User: The target is ketohydroxyglutarate aldolase from Cyanobacteriota.

Target sequence: MSKVNLSISVDENHMNKILEVADNLHSAGMNVQQVLDKLGILTGSCDLDKVETLSRVEGVSHVELSREYQLEPPESDIQ

Starting antibody Fv, numbered sequentially along each chain: VH: QITLKESGPTLVKPTQTLTLTCTFSGFSVSTSGVDNSWIRQPPGKALEWLALILAGGAKINNPSLKSRLTVTKDTSKNQVVLTMTNMDPVDTATYYCARYGGGIGFDYWGQGTLVTVSS VL: DIQMTQSPSSLSTSVGDRVTITCRASQGIIDDLAWYQQKPGKAPKLLIYEASTLASGVASRFSGSGSGTDFTFTISSLQPEDVATYFCQQGFTTPYTFGQGTKLEIK

Structure prediction before any mutation:
Amino acid sequence: MSKVNLSISVDENHMNKILEVADNLHSAGMNVQQVLDKLGILTGSCDLDKVETLSRVEGVSHVELSREYQLEPPESDIQ
Amino acid sequence: QITLKESGPTLVKPTQTLTLTCTFSGFSVSTSGVDNSWIRQPPGKALEWLALILAGGAKINNPSLKSRLTVTKDTSKNQVVLTMTNMDPVDTATYYCARYGGGIGFDYWGQGTLVTVSS
Amino acid sequence: DIQMTQSPSSLSTSVGDRVTITCRASQGIIDDLAWYQQKPGKAPKLLIYEASTLASGVASRFSGSGSGTDFTFTISSLQPEDVATYFCQQGFTTPYTFGQGTKLEIK
């Protein structure tokens, strides 16, 4: 199962509801790790096949995958 | 009126698992944007935020303690529960539950419960 | 993690004096800063949020200012009931972090 790191930007109408958006992202499969309230940004991880679903959650304006995803982070976890 | 009350053991031995319960009155833990944190204060030291559990069940842990912490909601009892494994004397602190108001900080606090970890 | 550093660590002054406490964040937090009062044996009480907004029911002698990394908390005229420890807290990002506190006493 491929995990990816991502940043979620919250749209203007949901900036004051970022924790509600965080709950909805969680329900859609995101492990929310960090909240940046004033920037309207949520960071965390999800299975790769959840990224499109997360992009459609109410209040999400942008999904950005981290550059570690481009380096295939799961390879580094072989122990 | 919203009140929060911590309950659980006041003395635990090293290596044991601590379970603390925060009971809400005047508000449902599942409704109205009730987001909750556990925060601790070692005697004479700064407050340390432990975890946040959101109204819908999302959980965000302090990364420094992430493998030791579990936070859950029991909506039938109107409670939030903290579980912390492998207790050590350095974990001796007053443990608070607090409501998080988003950008307005922690606006309601329980009275706190002192947990002492010693042999 | 964002470190919050308060100054001074302790302060002793007289009733009626103006009290100023500063808080510095290790990186920019815009205005997502709260101030709390904690009396011995009690939980913290929220006084100020968003750097300068007075919480409901809090006396007007308390105020806050600042943005970015440098923040100031002020008591315009110290009262006997203001003896407490005061903490700043950033809410900009998790993990939320607190200053080490400033213990305020009356001479």

Model: All structures and binding effects here are computed predictions, not measurements.

User: Explain briefly how heavy-chain G103Y/light-chain F92Y changes predicted binding.

Model: It leaves predicted binding about as is, so the starting design remains the incumbent. Heavy-chain Y103 only grazes target D37 and K38, where glycine grazed D37. Light-chain Y92 rests against target K38 and L39 as phenylalanine did, but loses the backbone hydrogen bond with D37.

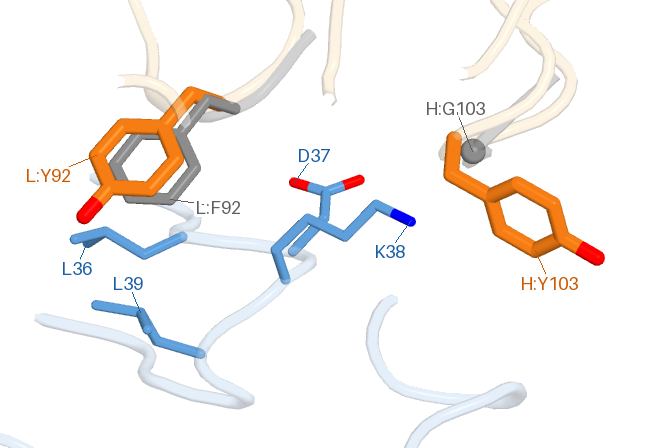
Heavy-chain G103Y/light-chain F92Y by target L36, D37, K38 and L39, with old side chains gray, new ones orange and target residues blue. Only one of the repeated predictions is pictured each time, with dashes for its possible hydrogen bonds; some don't hold up in repeat predictions, and the text doesn't count them.

User: What's the binding verdict on light-chain G91Y/F92V?

Model: Unfavorable: weaker predicted binding. Light-chain G91 brushed target D37, and F92 covered target K38 and L39. The mutant cannot be placed reliably. Crowding at 91 or losing the ring at 92 could be responsible.

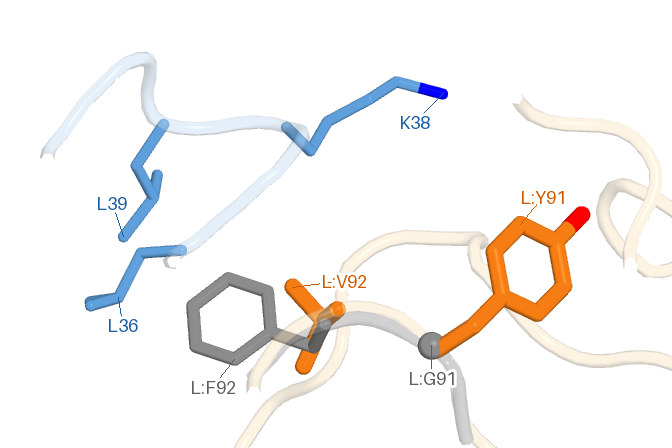
Light-chain G91Y/F92V near target L36, K38 and L39.

User: Does heavy-chain A58G/light-chain I30D sacrifice binding strength?

Model: Yes, predicted strength drops. Heavy-chain A58 sat against target D23 and H26, and light-chain I30 against target K38. Both mutations remove nonpolar surface, a plausible cost, although the mutant's pose is too uncertain to show it.

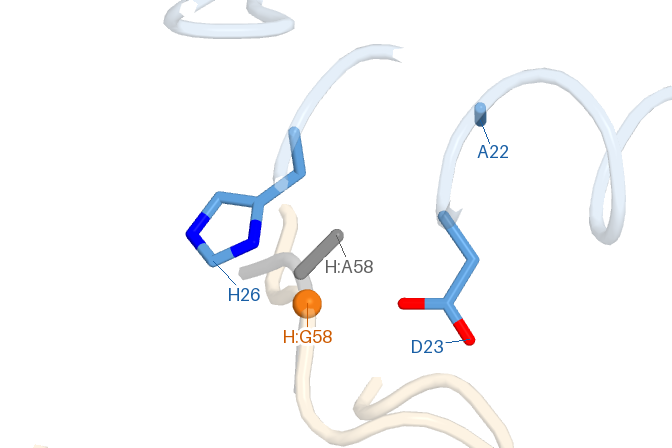
Heavy-chain A58G beside target A22, D23 and H26.

User: How does light-chain T93N compare with the incumbent in affinity?

Model: It is predicted to fall short. In CDR-L3, threonine hydrogen-bonds to Q34 and the V35 backbone on a target strand. Asparagine keeps only the contact with target L36, suggesting that its longer amide fits these partners less well than the hydroxyl.

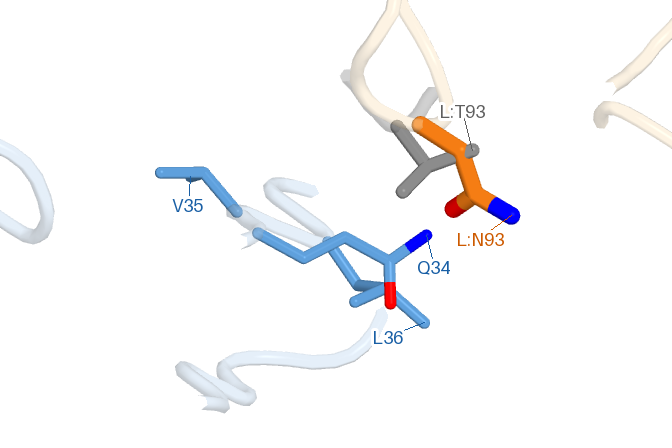
Light-chain T93N beside target Q34, V35 and L36.

User: Does heavy-chain G101E hurt binding?

Model: No, it is predicted to help, and this mutant becomes the incumbent. Neither residue at this CDR-H3 position makes steady contact with the target. Elsewhere, heavy-chain S32 gains a hydrogen bond to target E20, so the benefit may be indirect, perhaps through loop shape.

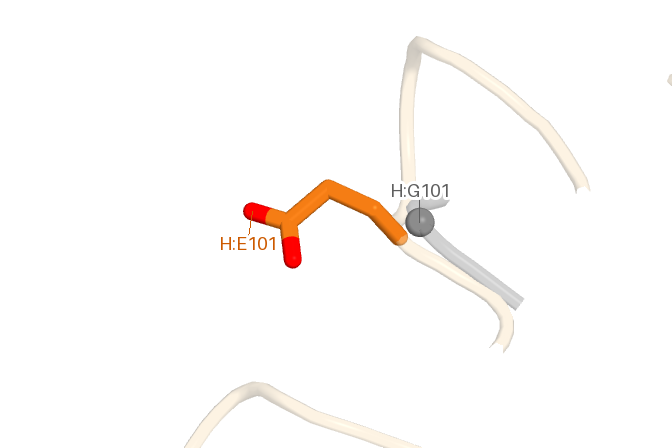
Heavy-chain G101E, with no target residue close enough to draw.

User: With that mutation carried forward, explain how light-chain T93N changes binding.

Model: It erodes predicted binding again. Asparagine still touches target L36 but gives up threonine's hydrogen bonds to Q34 and V35.

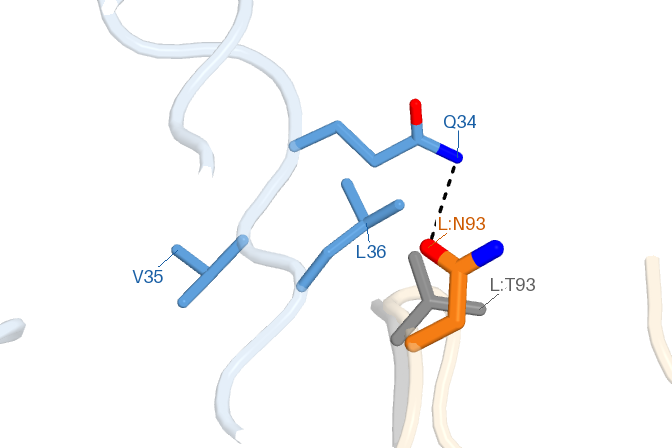
Light-chain T93N with target Q34, V35 and L36.

User: What's the verdict on heavy-chain L54D?

Model: Unfavorable: far weaker predicted binding. This CDR-H2 leucine lies against L19, A22 and D23 on a target helix, and no dependable pose emerges with aspartate. It probably removes a hydrophobic contact while bringing a negative charge toward target D23.

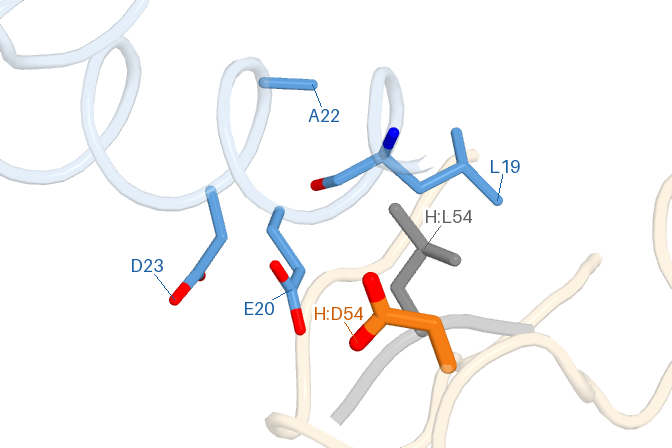
Heavy-chain L54D by target L19, E20, A22 and D23.

User: Does heavy-chain A58L sacrifice binding strength?

Model: Yes, a large loss is predicted. Alanine fits against target D23 and H26 while its backbone hydrogen-bonds to D23. The mutant has no trustworthy pose, but leucine may simply be too bulky for such a close approach.

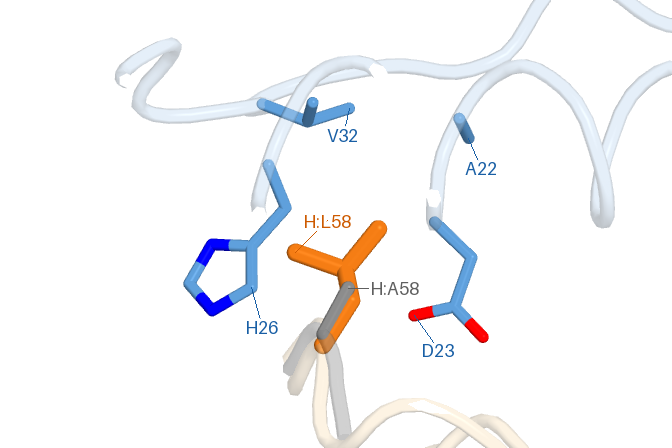
Heavy-chain A58L among target A22, D23, H26 and V32.

User: How does light-chain I30L/D32F compare with the incumbent?

Model: Its predicted affinity falls far short. Both original CDR-L1 residues lean on target K38, and the mutant's placement is unresolved. Removing the charge of light-chain D32, which lies near the similarly negative target D37, does not rescue this pair. The aromatic bulk may disturb the fit, but neither mutation is tested alone.

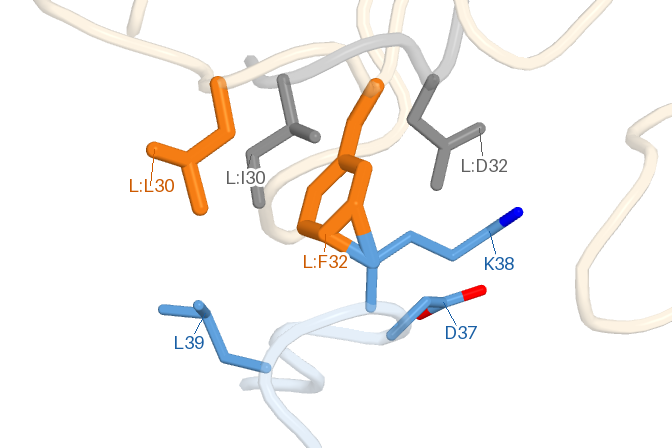
Light-chain I30L/D32F near target D37, K38 and L39.

User: Does heavy-chain D35R/light-chain T93N hurt binding?

Model: No, it helps in the prediction, and both mutations enter the incumbent. Heavy-chain D35 sat near the like charge of target D23, whereas arginine forms a salt bridge with target D37 and lies against L19. Light-chain N93 touches target Q34 and L36 without threonine's hydrogen bonds. Other contacts shift too: heavy-chain I60 reaches target Q33, heavy-chain Y100 leaves target L19, and light-chain D32 is no longer close to target D37. Since T93N alone loses on the same background, the charge reversal is the likely source of the gain.

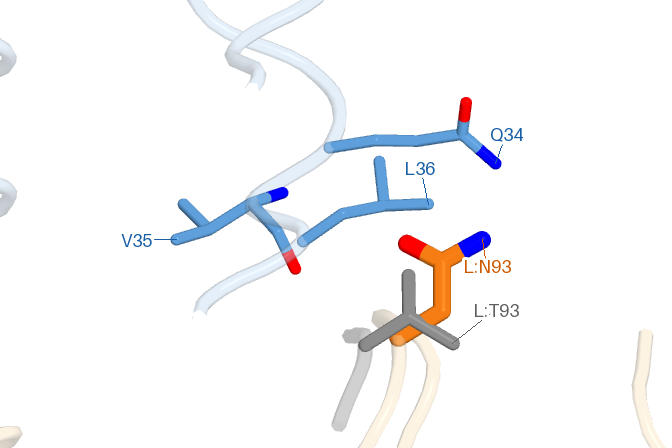
Light-chain T93N alongside target Q34, V35 and L36.

User: Explain how heavy-chain S30N/light-chain P95S changes binding.

Model: It boosts predicted binding, and both are carried forward. Neither position steadily touches the target, before or after. Light-chain T94 trades a hydrogen bond to the target Q33 backbone for contact and a hydrogen bond with Q34, while light-chain N93 eases off target L36. Removing proline may let CDR-L3 settle differently, but the credit cannot be assigned.

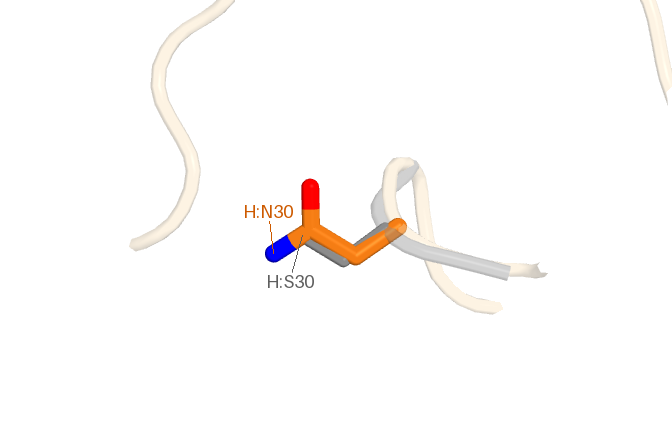
Heavy-chain S30N, with no target residue near enough to show.

User: What's the verdict on heavy-chain S32R/I60A?

Model: Unfavorable: much weaker computed binding. Arginine still engages target E20, now hydrogen-bonding to its backbone. Alanine only skims target Q33, where isoleucine covered V32 and Q33, and heavy-chain G57 and A58 lose their backbone bonds to target D23. A loosened CDR-H2 could explain the loss, though either mutation might cause it.

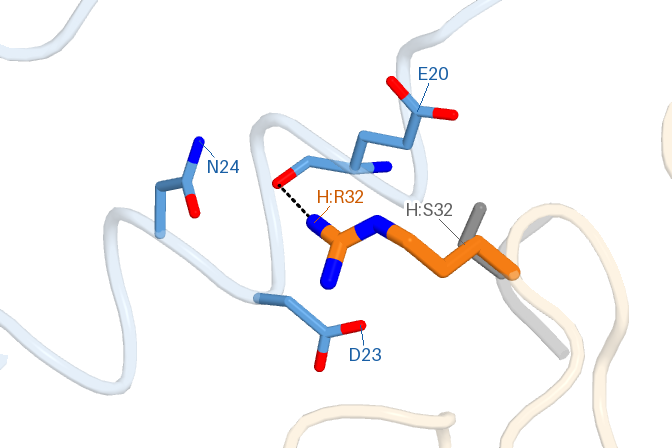
Heavy-chain S32R near target E20, D23 and N24, with the old binder laid onto the new pose.

User: Does light-chain N93V sacrifice binding strength?

Model: Yes, modelled strength falls. Valine settles against target L36, which asparagine only brushed, but light-chain T94 loses its contact and backbone hydrogen bond with target Q34. That loss seems to outweigh the added hydrophobic contact.

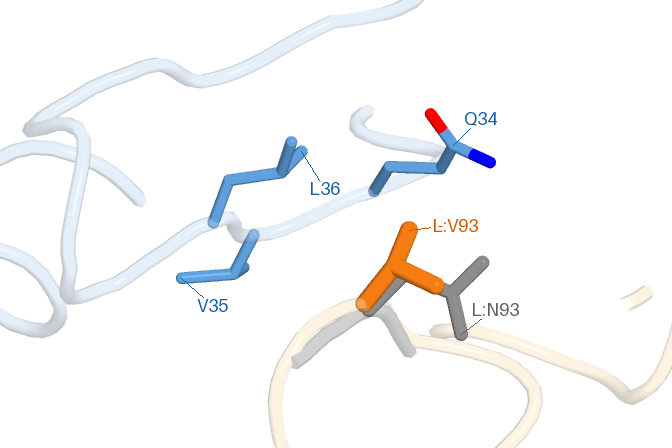
Light-chain N93V beside target Q34, V35 and L36.

User: How does light-chain I30Y/T94L compare with the incumbent?

Model: It falls far short in predicted affinity. Tyrosine contacts target L39 instead of K38. Leucine keeps the interactions with target Q34 but, lacking a hydroxyl, loses the hydrogen bond to the V35 backbone. Either change could matter.

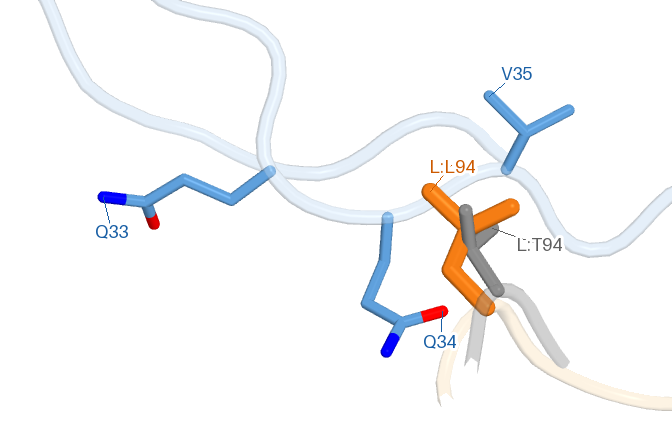
Light-chain T94L beside target Q33, Q34 and V35.

User: Does light-chain T94N hurt binding?

Model: Yes, it is predicted to hurt. Asparagine still touches target Q34 and bonds to the V35 backbone, but its own backbone no longer bonds to Q34. Heavy-chain A58 also loses its close fit against target D23, hinting at a wider shift.

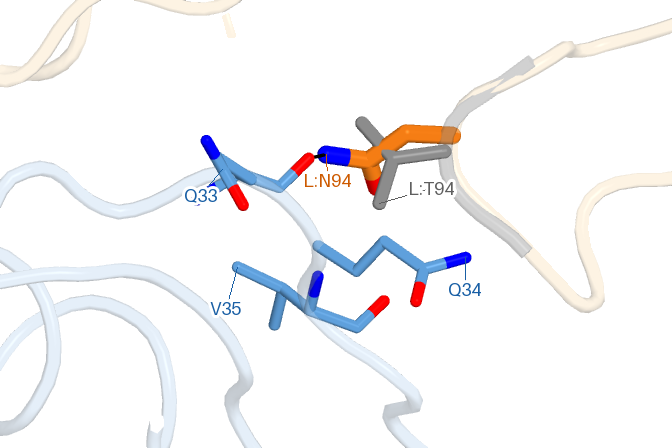
Light-chain T94N by target Q33, Q34 and V35.

User: Explain how heavy-chain A55S/G56H changes binding.

Model: It sharply erodes predicted binding. Both new side chains hydrogen-bond to target D23, and position 56 keeps its backbone bond there, while heavy-chain S32 loses its bond to target E20. These contacts do not explain so large a drop.

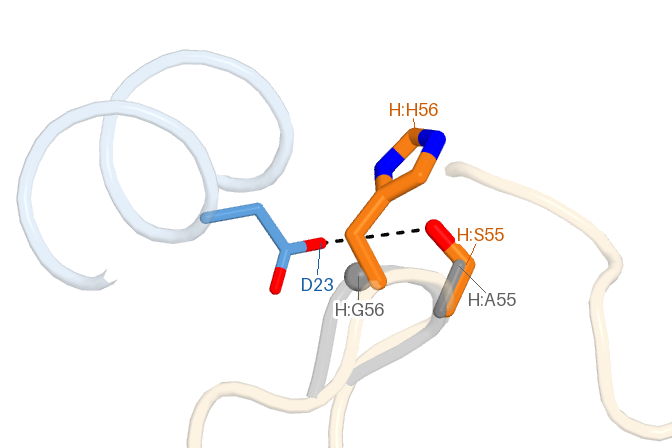
Heavy-chain A55S/G56H at target D23, with the old binder laid onto the new pose.

User: Which design comes out best overall?

Model: The one carrying heavy-chain S30N/D35R/G101E and light-chain T93N/P95S. It is predicted to bind far better than the start, with a confidently modelled interface.

Final design: VH: QITLKESGPTLVKPTQTLTLTCTFSGFSVNTSGVRNSWIRQPPGKALEWLALILAGGAKINNPSLKSRLTVTKDTSKNQVVLTMTNMDPVDTATYYCARYEGGIGFDYWGQGTLVTVSS VL: DIQMTQSPSSLSTSVGDRVTITCRASQGIIDDLAWYQQKPGKAPKLLIYEASTLASGVASRFSGSGSGTDFTFTISSLQPEDVATYFCQQGFNTSYTFGQGTKLEIK

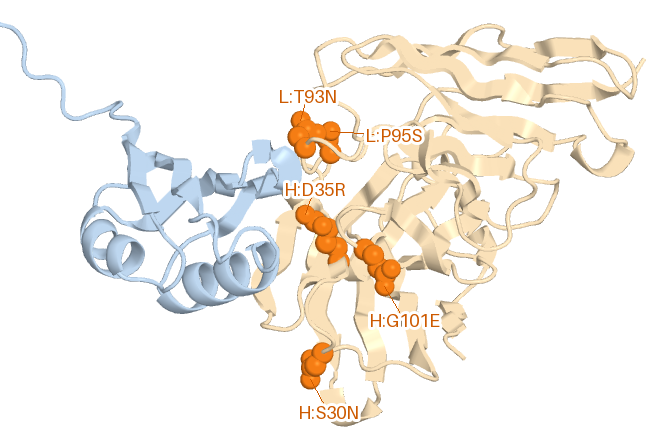
The whole final complex, with the target pale blue, the binder pale orange and side chains that differ from the start as orange spheres.

User: What does this target want from a binder?

Model: Along the target helix bearing L19, D23 and H26, the predictions favor a hydrophobic heavy-chain L54 followed by small residues, with G56, G57 and A58 offering their backbones to target D23. Heavy-chain S32 supplies a hydroxyl for target E20, and heavy-chain I60 gives nonpolar bulk against target V32 and Q33. At heavy-chain 35, a long positive side chain that reaches target D37 appears preferable to an acid.

On the target strand, they favor threonine at light-chain 94, bonding to target Q34 and V35. Target K38 is held by light-chain I30, D32 and the aromatic F92, with salt bridges from the acidic light-chain D31 and E50. Positions outside the interface can also help, as heavy-chain G101E does.

The predictions argue against an acid at heavy-chain 54, bulk at heavy-chain 58, valine at light-chain 93 and asparagine at light-chain 94. Reworking the residues around target K38 brings no gain, though that evidence comes only from paired mutations. Extra hydrogen bonds to target D23 are no guarantee of better predicted binding.